Editing a minibinder against a helix-turn-helix DNA binding domain protein

The starting design is a 66-residue minibinder with no reliably predicted position on its target, a helix-turn-helix DNA binding domain protein. All structures and outcomes here are computed, and none has been confirmed by experiment.

Target sequence: MLRDLIQHAGGLGAGVHFAPIHDEPDLLGYFLPNRRIIVVKLGLTSAQSRWVLAHECGHAFYHHRCSGMSANDAAERQANAYAARLLIDPREYARLEAINPDQHWLADEFGISVDGIFAYEAYCLTRLRGVTYTDARMGINQWAHRSVPA

Starting binder sequence: MSEKAKRRIKVLIKRMPMAVELIEFLFDRLVSGDGEYAEEIIESMEGAAKNLRENAEELEQVLKNA

The predicted pose of the binder on its target:
């Protein structure tokens, strides 16, 4: 729920504001590291708002200090992994993926953007399928190892 | 009713309260604010209401076809 994410951001020491973003029409949100303010664009759906807010919480959690110029792919990967971990329960993912591994079907079951499933599978879950010992189905060690950033 | 239809109903029922929550959040901001971004807030509420209506229409369609 959106209220729970706003409370989560507060626990990270970040304020949350919903505001228009006029200068960059494709920008859906951002984090101001010096002020520790998360801005979420007005006009997003609830699913988009949750995804954007969770992503910006990732920047707040890791104390990312650069945006734009650094174009830091590692910081964006960390923020996406954080957001996916926050929104996707590993136990529920494992249960649902065993029923149907289709990413769009999984996104519908979680009520999130498919981008959240892409991020979870890329950064929170090791894809070692092809052997009996895939982390998603045979054990939780790699999920626990990947899904809990301190 | 089919398992596919049952799952779709569960998804829609989970989504509709989230749209309501967003509308309530935006309404509270509109009422407690100084009129800052009032037009944008109203437009965002209208978009959320449209999404909620679309979910309800899909739910009706799934129930008709069950």
């Amino acid at each position: 729920m959106l209220r729970d994410l706003i409370q989560h951001a507060g626990g990270l020491g970040a304020g949350v504001h919903f505001a228009p973003i006029h200068d960059e029409p494709d920008l859906l949100g951002y984090f101001l590291p010096n002020r520790r303010i998360i801005v979420v664009k007005l006009g997003l759906t609830s699913a988009q708002s949750r995804w954007v807010l969770a992503h910006e919480c990732g920047h707040a959690f890791y104390h990312h200090r650069c945006s734009g110029m650094s174009a830091n792919d590692a910081a964006e990967r960390q923020a996406n992994a954080y957001a996916a971990r926050l929104l996707i329960d590993p136990r529920e993912y494992a249960r649902l993926e065993a029923i149907n591994p289709d990413q769009h079907w999984l996104a519908d079951e979680f009520g999130i953007s498919v981008d959240g499933i892409f991020a979870y599978e890329a950064y929170c879950l090791t894809r070692l399928r092809g052997v009996t010992y895939t982390d998603a189905r045979m054990g939780i060690n790699q999920w626990a190892h990947r899904s809990v950033p301190a | 009713m089919s398992e596919k239809a049952k799952r779709r109903i569960k998804v829609l029922i989970k989504r509709m309260p989230m749209a309501v929550e967003l509308i309530e959040f935006l309404f509270d901001r509109l009422v407690s604010g100084d009129g800052e971004y009032a037009e944008e807030i109203i437009e965002s509420m209208e978009g959320a209401a449209k999404n909620l209506r679309e979910n309800a229409e899909e739910l009706e369609q799934v129930l008709k076809n069950a």

What does N51W do in the binder's second helix? The design ranks lower than the start. Neither the small amide of Asn51 nor the large ring of Trp51 gives a dependable pose, so contacts cannot explain the drop.

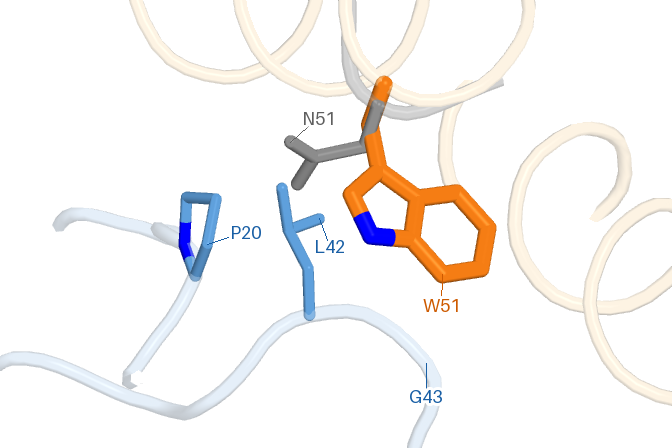
N51W near target Pro20, Leu42 and Gly43, with the old side chain gray, the new one orange and target residues blue. The close-ups each come from a single predicted structure, whose polar contacts are dashed; the text counts only contacts that most of the models share.

How does N51Y fare at the same position? It also ranks worse, and the binder's placement remains uncertain. Neither aromatic replacement helps, so the start stays the running best.

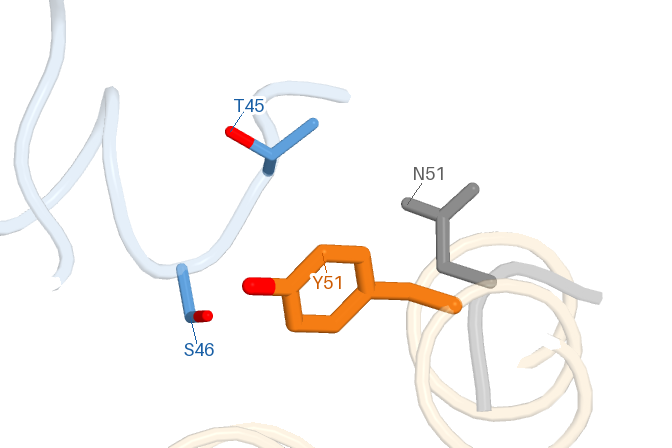
N51Y near target Thr45 and Ser46.

What happens when L22F and F25I enter the first helix together? The design ranks better and now has a defined pose. Binder Phe22 rests against target Leu2, Thr45, Ser46 and Ser49, while Ile25 fits against target Leu2, Arg3, Ile6 and Phe18. A flat ring and a branched side chain, about one helical turn apart, plausibly suit this partly hydrophobic surface, though neither edit can be credited alone. Both carry forward.

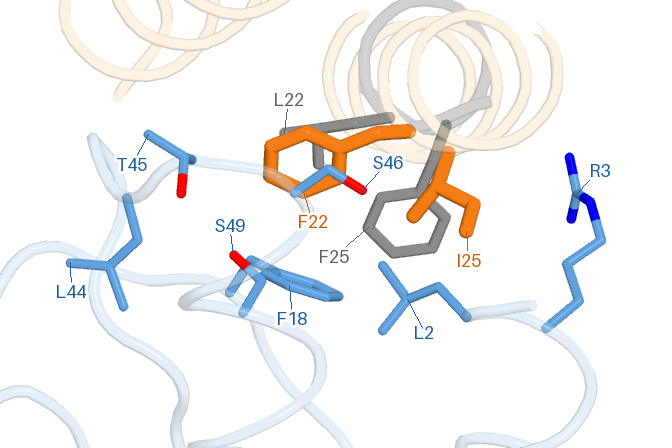
L22F and F25I among target Leu2, Arg3, Phe18, Ser46 and Ser49.

How does the binder's loop respond to Y37M? The design ranks far lower than the running best. Tyr37 lies against target Ala19 and Pro20, whereas with Met37 the binder can no longer be placed reliably. Aromatic rings often stack well on proline, and flexible methionine may be a poor substitute. Tyr37 stays.

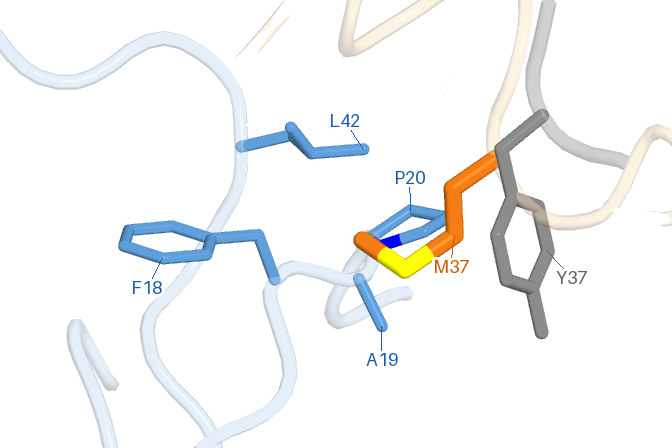
Y37M beside target Phe18, Ala19, Pro20 and Leu42.

Does R15M, in the first helix, change the ranking? It stays about level. Binder Arg15 forms a salt bridge with target Asp108 and a hydrogen bond to its backbone, while Met15 only grazes that residue. Binder Arg7 also loses contact with target Ile99. These interactions seem to add little on balance, and the edit is not kept.

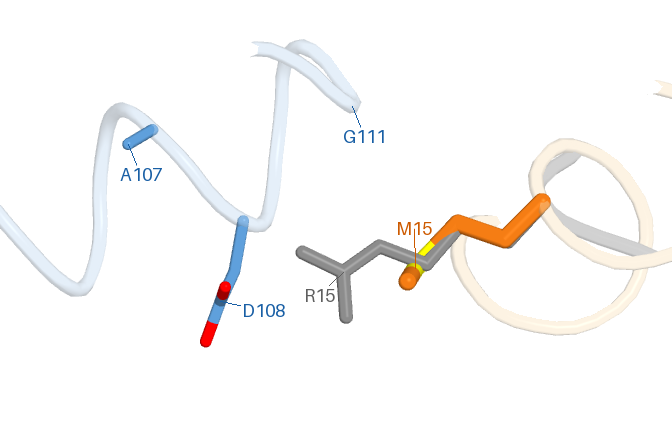
R15M near target Ala107, Asp108 and Gly111.

What comes of pairing E21F with D28S in the first helix? Predicted binding is far weaker, and the pose becomes uncertain. In the running best, Glu21 touches target Met1, Leu2 and Arg3 and hydrogen bonds to the backbone of the latter two, while binder Asp28 forms a salt bridge with target Arg3. Removing both acids probably undermines this polar attachment, but the round cannot apportion the loss. Both edits are dropped.

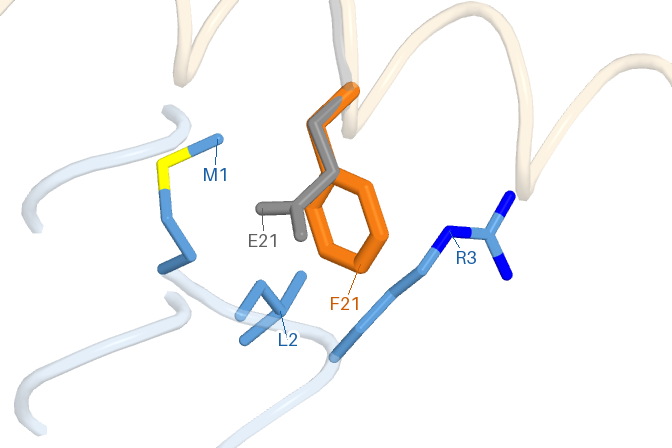
E21F beside target Met1, Leu2 and Arg3.

Where does S44F, in the second helix, leave the design? It ranks worse. Binder Ser44 hydrogen bonds to the backbone of target Gly43, and the Phe44 variant has no trustworthy placement. Phenylalanine lacks a hydroxyl and may be too bulky so close to the target's loop, so Ser44 remains.

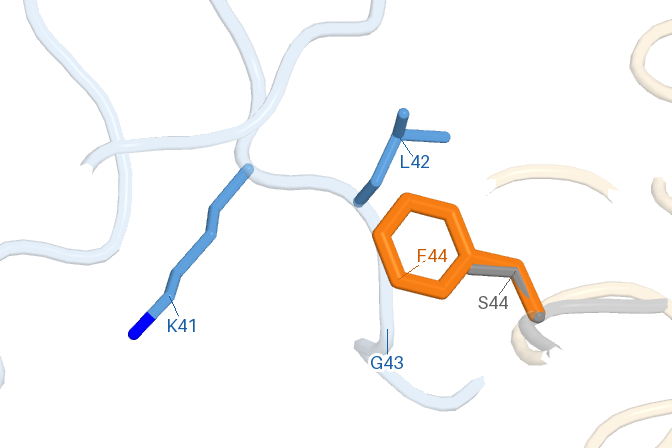
S44F near target Lys41, Leu42 and Gly43.

What is the effect of M18Q in the first helix? The design ranks far higher and becomes the running best. Binder Met18 simply leans on target Arg50, but Gln18 hydrogen bonds to it and touches target Met1. An amide oxygen is a good acceptor for arginine, which may explain the gain. Elsewhere, binder Arg8 gains a salt bridge with target Glu109, and binder Arg29 a hydrogen bond to target His17.

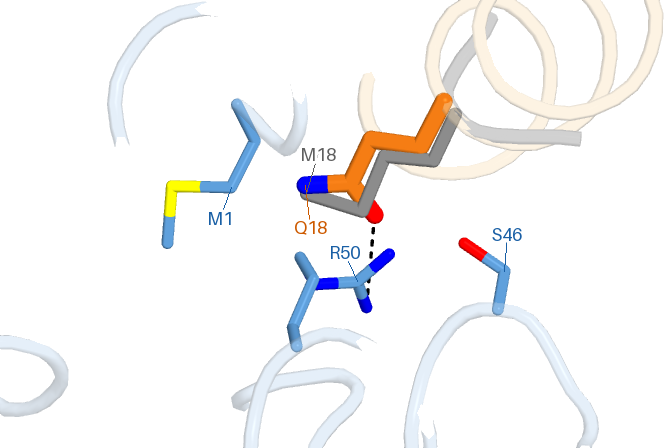
M18Q among target Met1, Ser46 and Arg50.

How does R15H compare with this running best? The two rank about the same. Binder His15 gives up arginine's salt bridge with target Asp108 but keeps the backbone hydrogen bond, and it both touches target Gly111 and bonds to its backbone. Binder Gln18 also settles against target Arg50. A positive charge at position 15 again looks dispensable, though Arg15 is retained.

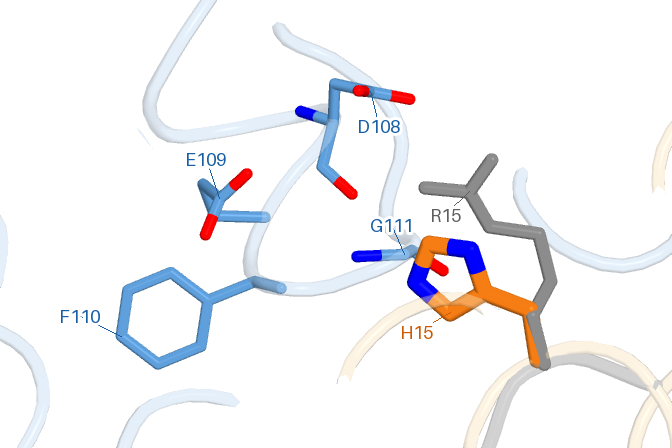
R15H near target Asp108, Glu109, Phe110 and Gly111.

What do P17V and R29Q do together in the first helix? They rank better, and both carry forward. Binder Pro17 has no lasting contact, whereas Val17 meets target Met1. Binder Gln29 keeps the hydrogen bond that Arg29 makes to the backbone of target Phe18, and trades the bond to target His17 for packing against both residues.

Other contacts shift too. Binder Lys14 bonds to the backbone of target Phe110, and binder Gln18 and Leu26 pack against target Arg50 and Phe18, respectively. Binder Arg8 loses its bridge to target Glu109, and binder Arg15 its bond to the backbone of target Asp108. Added packing or a more regular helix without proline could be responsible, but the edits are not tested separately.

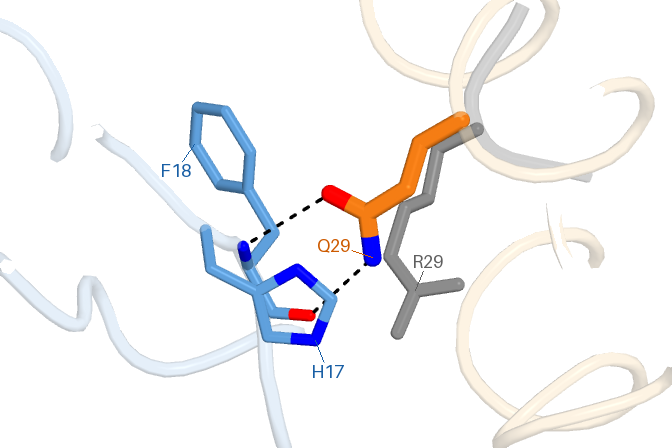
R29Q beside target His17 and Phe18.

What follows when E21D shortens an acidic side chain in the first helix? Predicted binding is stronger, and the edit joins the running best. Like Glu21, binder Asp21 touches target Met1 and hydrogen bonds to the backbone of target Leu2 and Arg3. It stops packing against those two but adds a salt bridge with Arg3, while binder Gln18 loses contact with Met1. The shorter side chain seems to position the charge better.

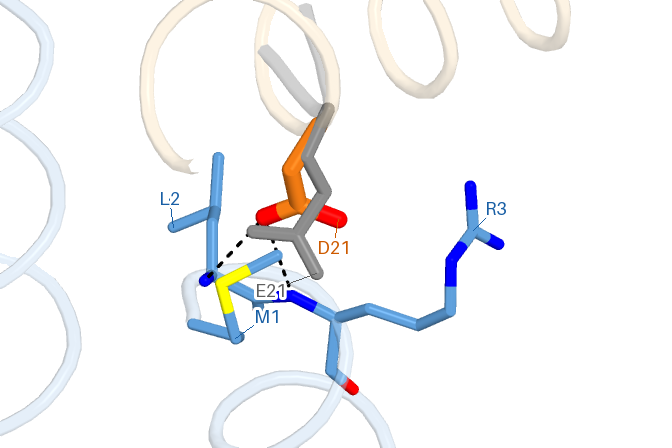
E21D beside target Met1, Leu2 and Arg3.

How does Y37F fare in the binder's loop? The ranking is essentially unchanged, and Tyr37 stays. Both rings lie against target Ala19 and Pro20. Taken with the methionine round, this suggests that the ring matters and the hydroxyl is optional.

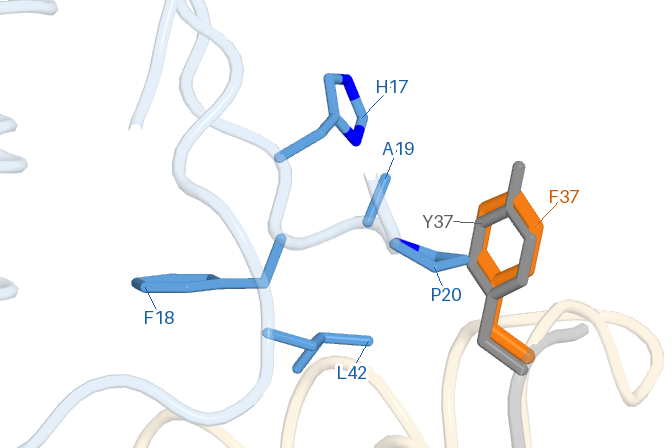
Y37F near target Phe18, Ala19, Pro20 and Leu42.

What results from E24K with L26Y in the first helix? The pair ranks far worse and is discarded. Binder Glu24 forms a salt bridge with target Arg3, while Lys24 finds no steady partner. Binder Tyr26 keeps leucine's contact with target Phe18 and also reaches target Leu42. Binder Asp21, Phe22 and Tyr37 gain packing on target Arg3, Thr45 and Leu42, respectively, but binder Gln29 stops packing against Phe18. Charge reversal near Arg3, crowding by the new ring, or both may outweigh the added contacts.

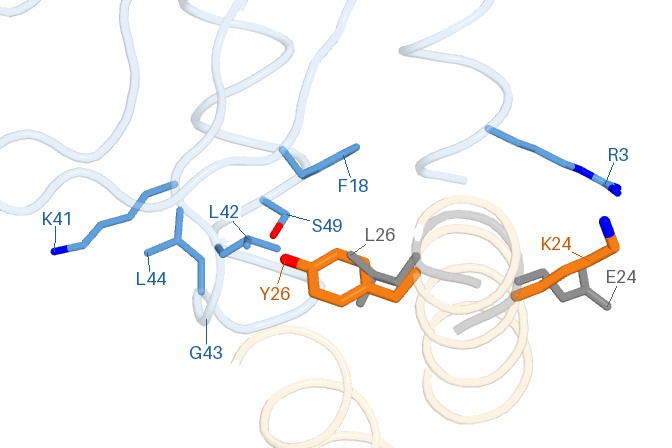
E24K and L26Y with target Arg3, Phe18 and Leu42.

Where do V17M and F22I, also in the first helix, place the design? It ranks far lower, and neither edit is kept. Binder Met17 touches target Met1 just as valine does. Binder Ile22, however, reaches only target Ser46, losing the ring's contacts with Leu2 and Ser49. Binder Gln18 leaves target Arg50 to bond with Ser46, and binder Lys14 comes close to the like charge of Arg50. Losing the ring is a plausible cause, although this round does not isolate it.

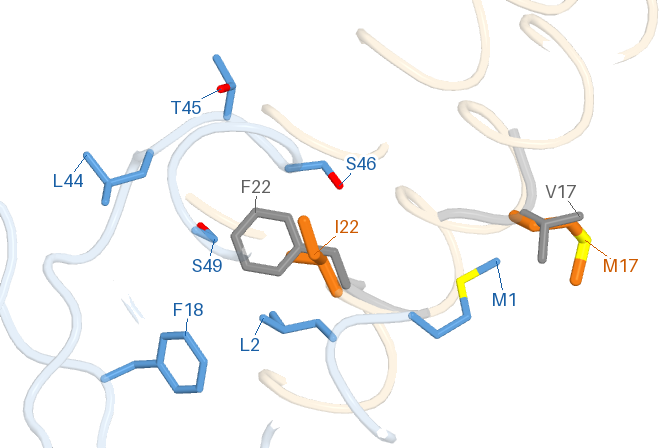
V17M and F22I with target Met1, Leu2, Ser46 and Ser49.

Do E24Q and D28G, which remove two acids from the first helix, move the ranking? It holds about steady, and the running best is unchanged. Binder Gln24 replaces the salt bridge to target Arg3 with a hydrogen bond. Binder Asp28 by now only brushes Arg3, and Gly28 makes no lasting contact. Binder Lys14 loses its bond to the backbone of target Phe110. A neutral polar partner at position 24 appears sufficient in this setting.

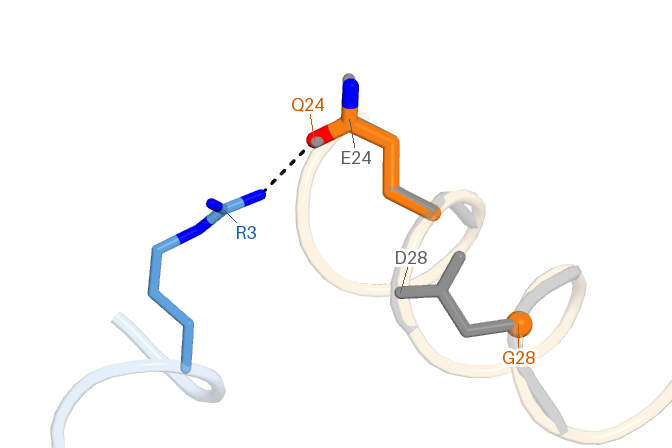
E24Q and D28G near target Arg3.

What does S44L do in the second helix? Predicted binding is weaker, so Ser44 stays. Binder Leu44 touches target Gly43 but cannot make serine's hydrogen bond to its backbone. Binder Gln18, Phe22 and Tyr37 gain contacts with target Met1, Thr45 and Leu42, respectively, while binder Phe22 loses target Ser49 and binder Leu26 loses target Phe18. As with phenylalanine, a larger nonpolar group seems a poor exchange for the small hydroxyl.

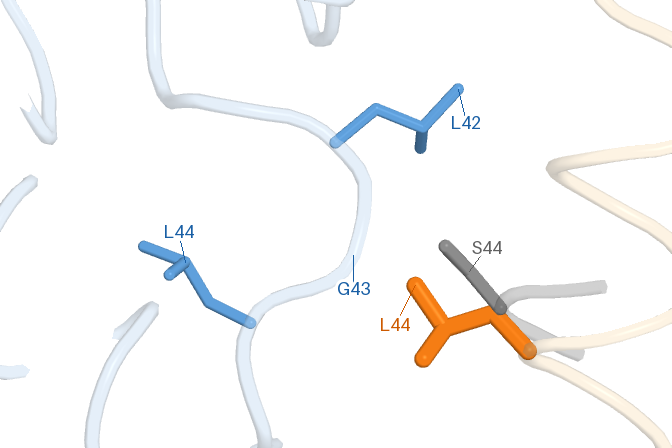
S44L near target Leu42, Gly43 and Leu44.

The best design overall carries L22F, F25I, M18Q, P17V, R29Q and E21D. It ranks far better than the start and has a confidently predicted interface.

Final binder sequence: MSEKAKRRIKVLIKRMVQAVDFIEILFDQLVSGDGEYAEEIIESMEGAAKNLRENAEELEQVLKNA

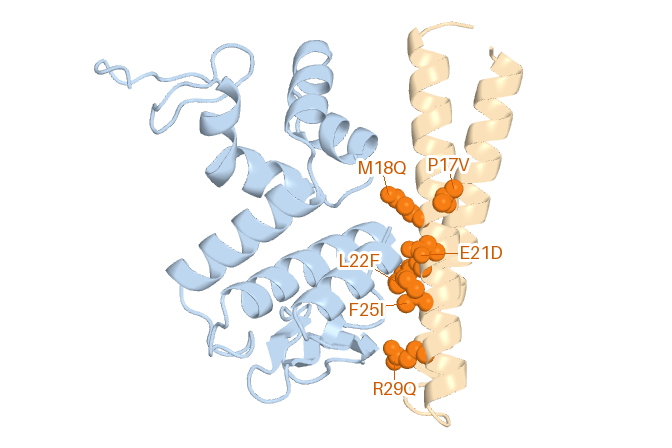
The whole final complex, with the target pale blue, the binder pale orange and side chains that differ from the start as orange spheres.

The predictions favor a binder whose first helix carries most of the interface. At its center, aromatic Phe22 and branched Ile25 cover the surface around target Leu2, flanked by binder Val17 on target Met1 and binder Leu26 on target Phe18. Support for positions 17, 22, 25 and 26 comes from paired edits. Single edits favor an amide at binder position 18 for target Arg50 and a short acid at 21 for target Arg3 and the nearby backbone. Binder Gln29 bonds to the backbone of target Phe18, and either glutamate or glutamine at 24 suits Arg3.

Beyond that helix, the predictions favor an aromatic ring at binder position 37 against target Ala19 and Pro20, and a small hydrogen bond donor at 44 for target Gly43. Binder Glu40 and Ile41 add packing on target Pro20 and Leu42, while binder position 15 tolerates change. The predictions argue against methionine at 37, bulky nonpolar groups at 44 and, in the starting design, aromatics at 51. They also disfavor combinations that remove the acids at 21 and 28, put a positive charge at 24 with a larger residue at 26, or lose the ring at 22 alongside methionine at 17.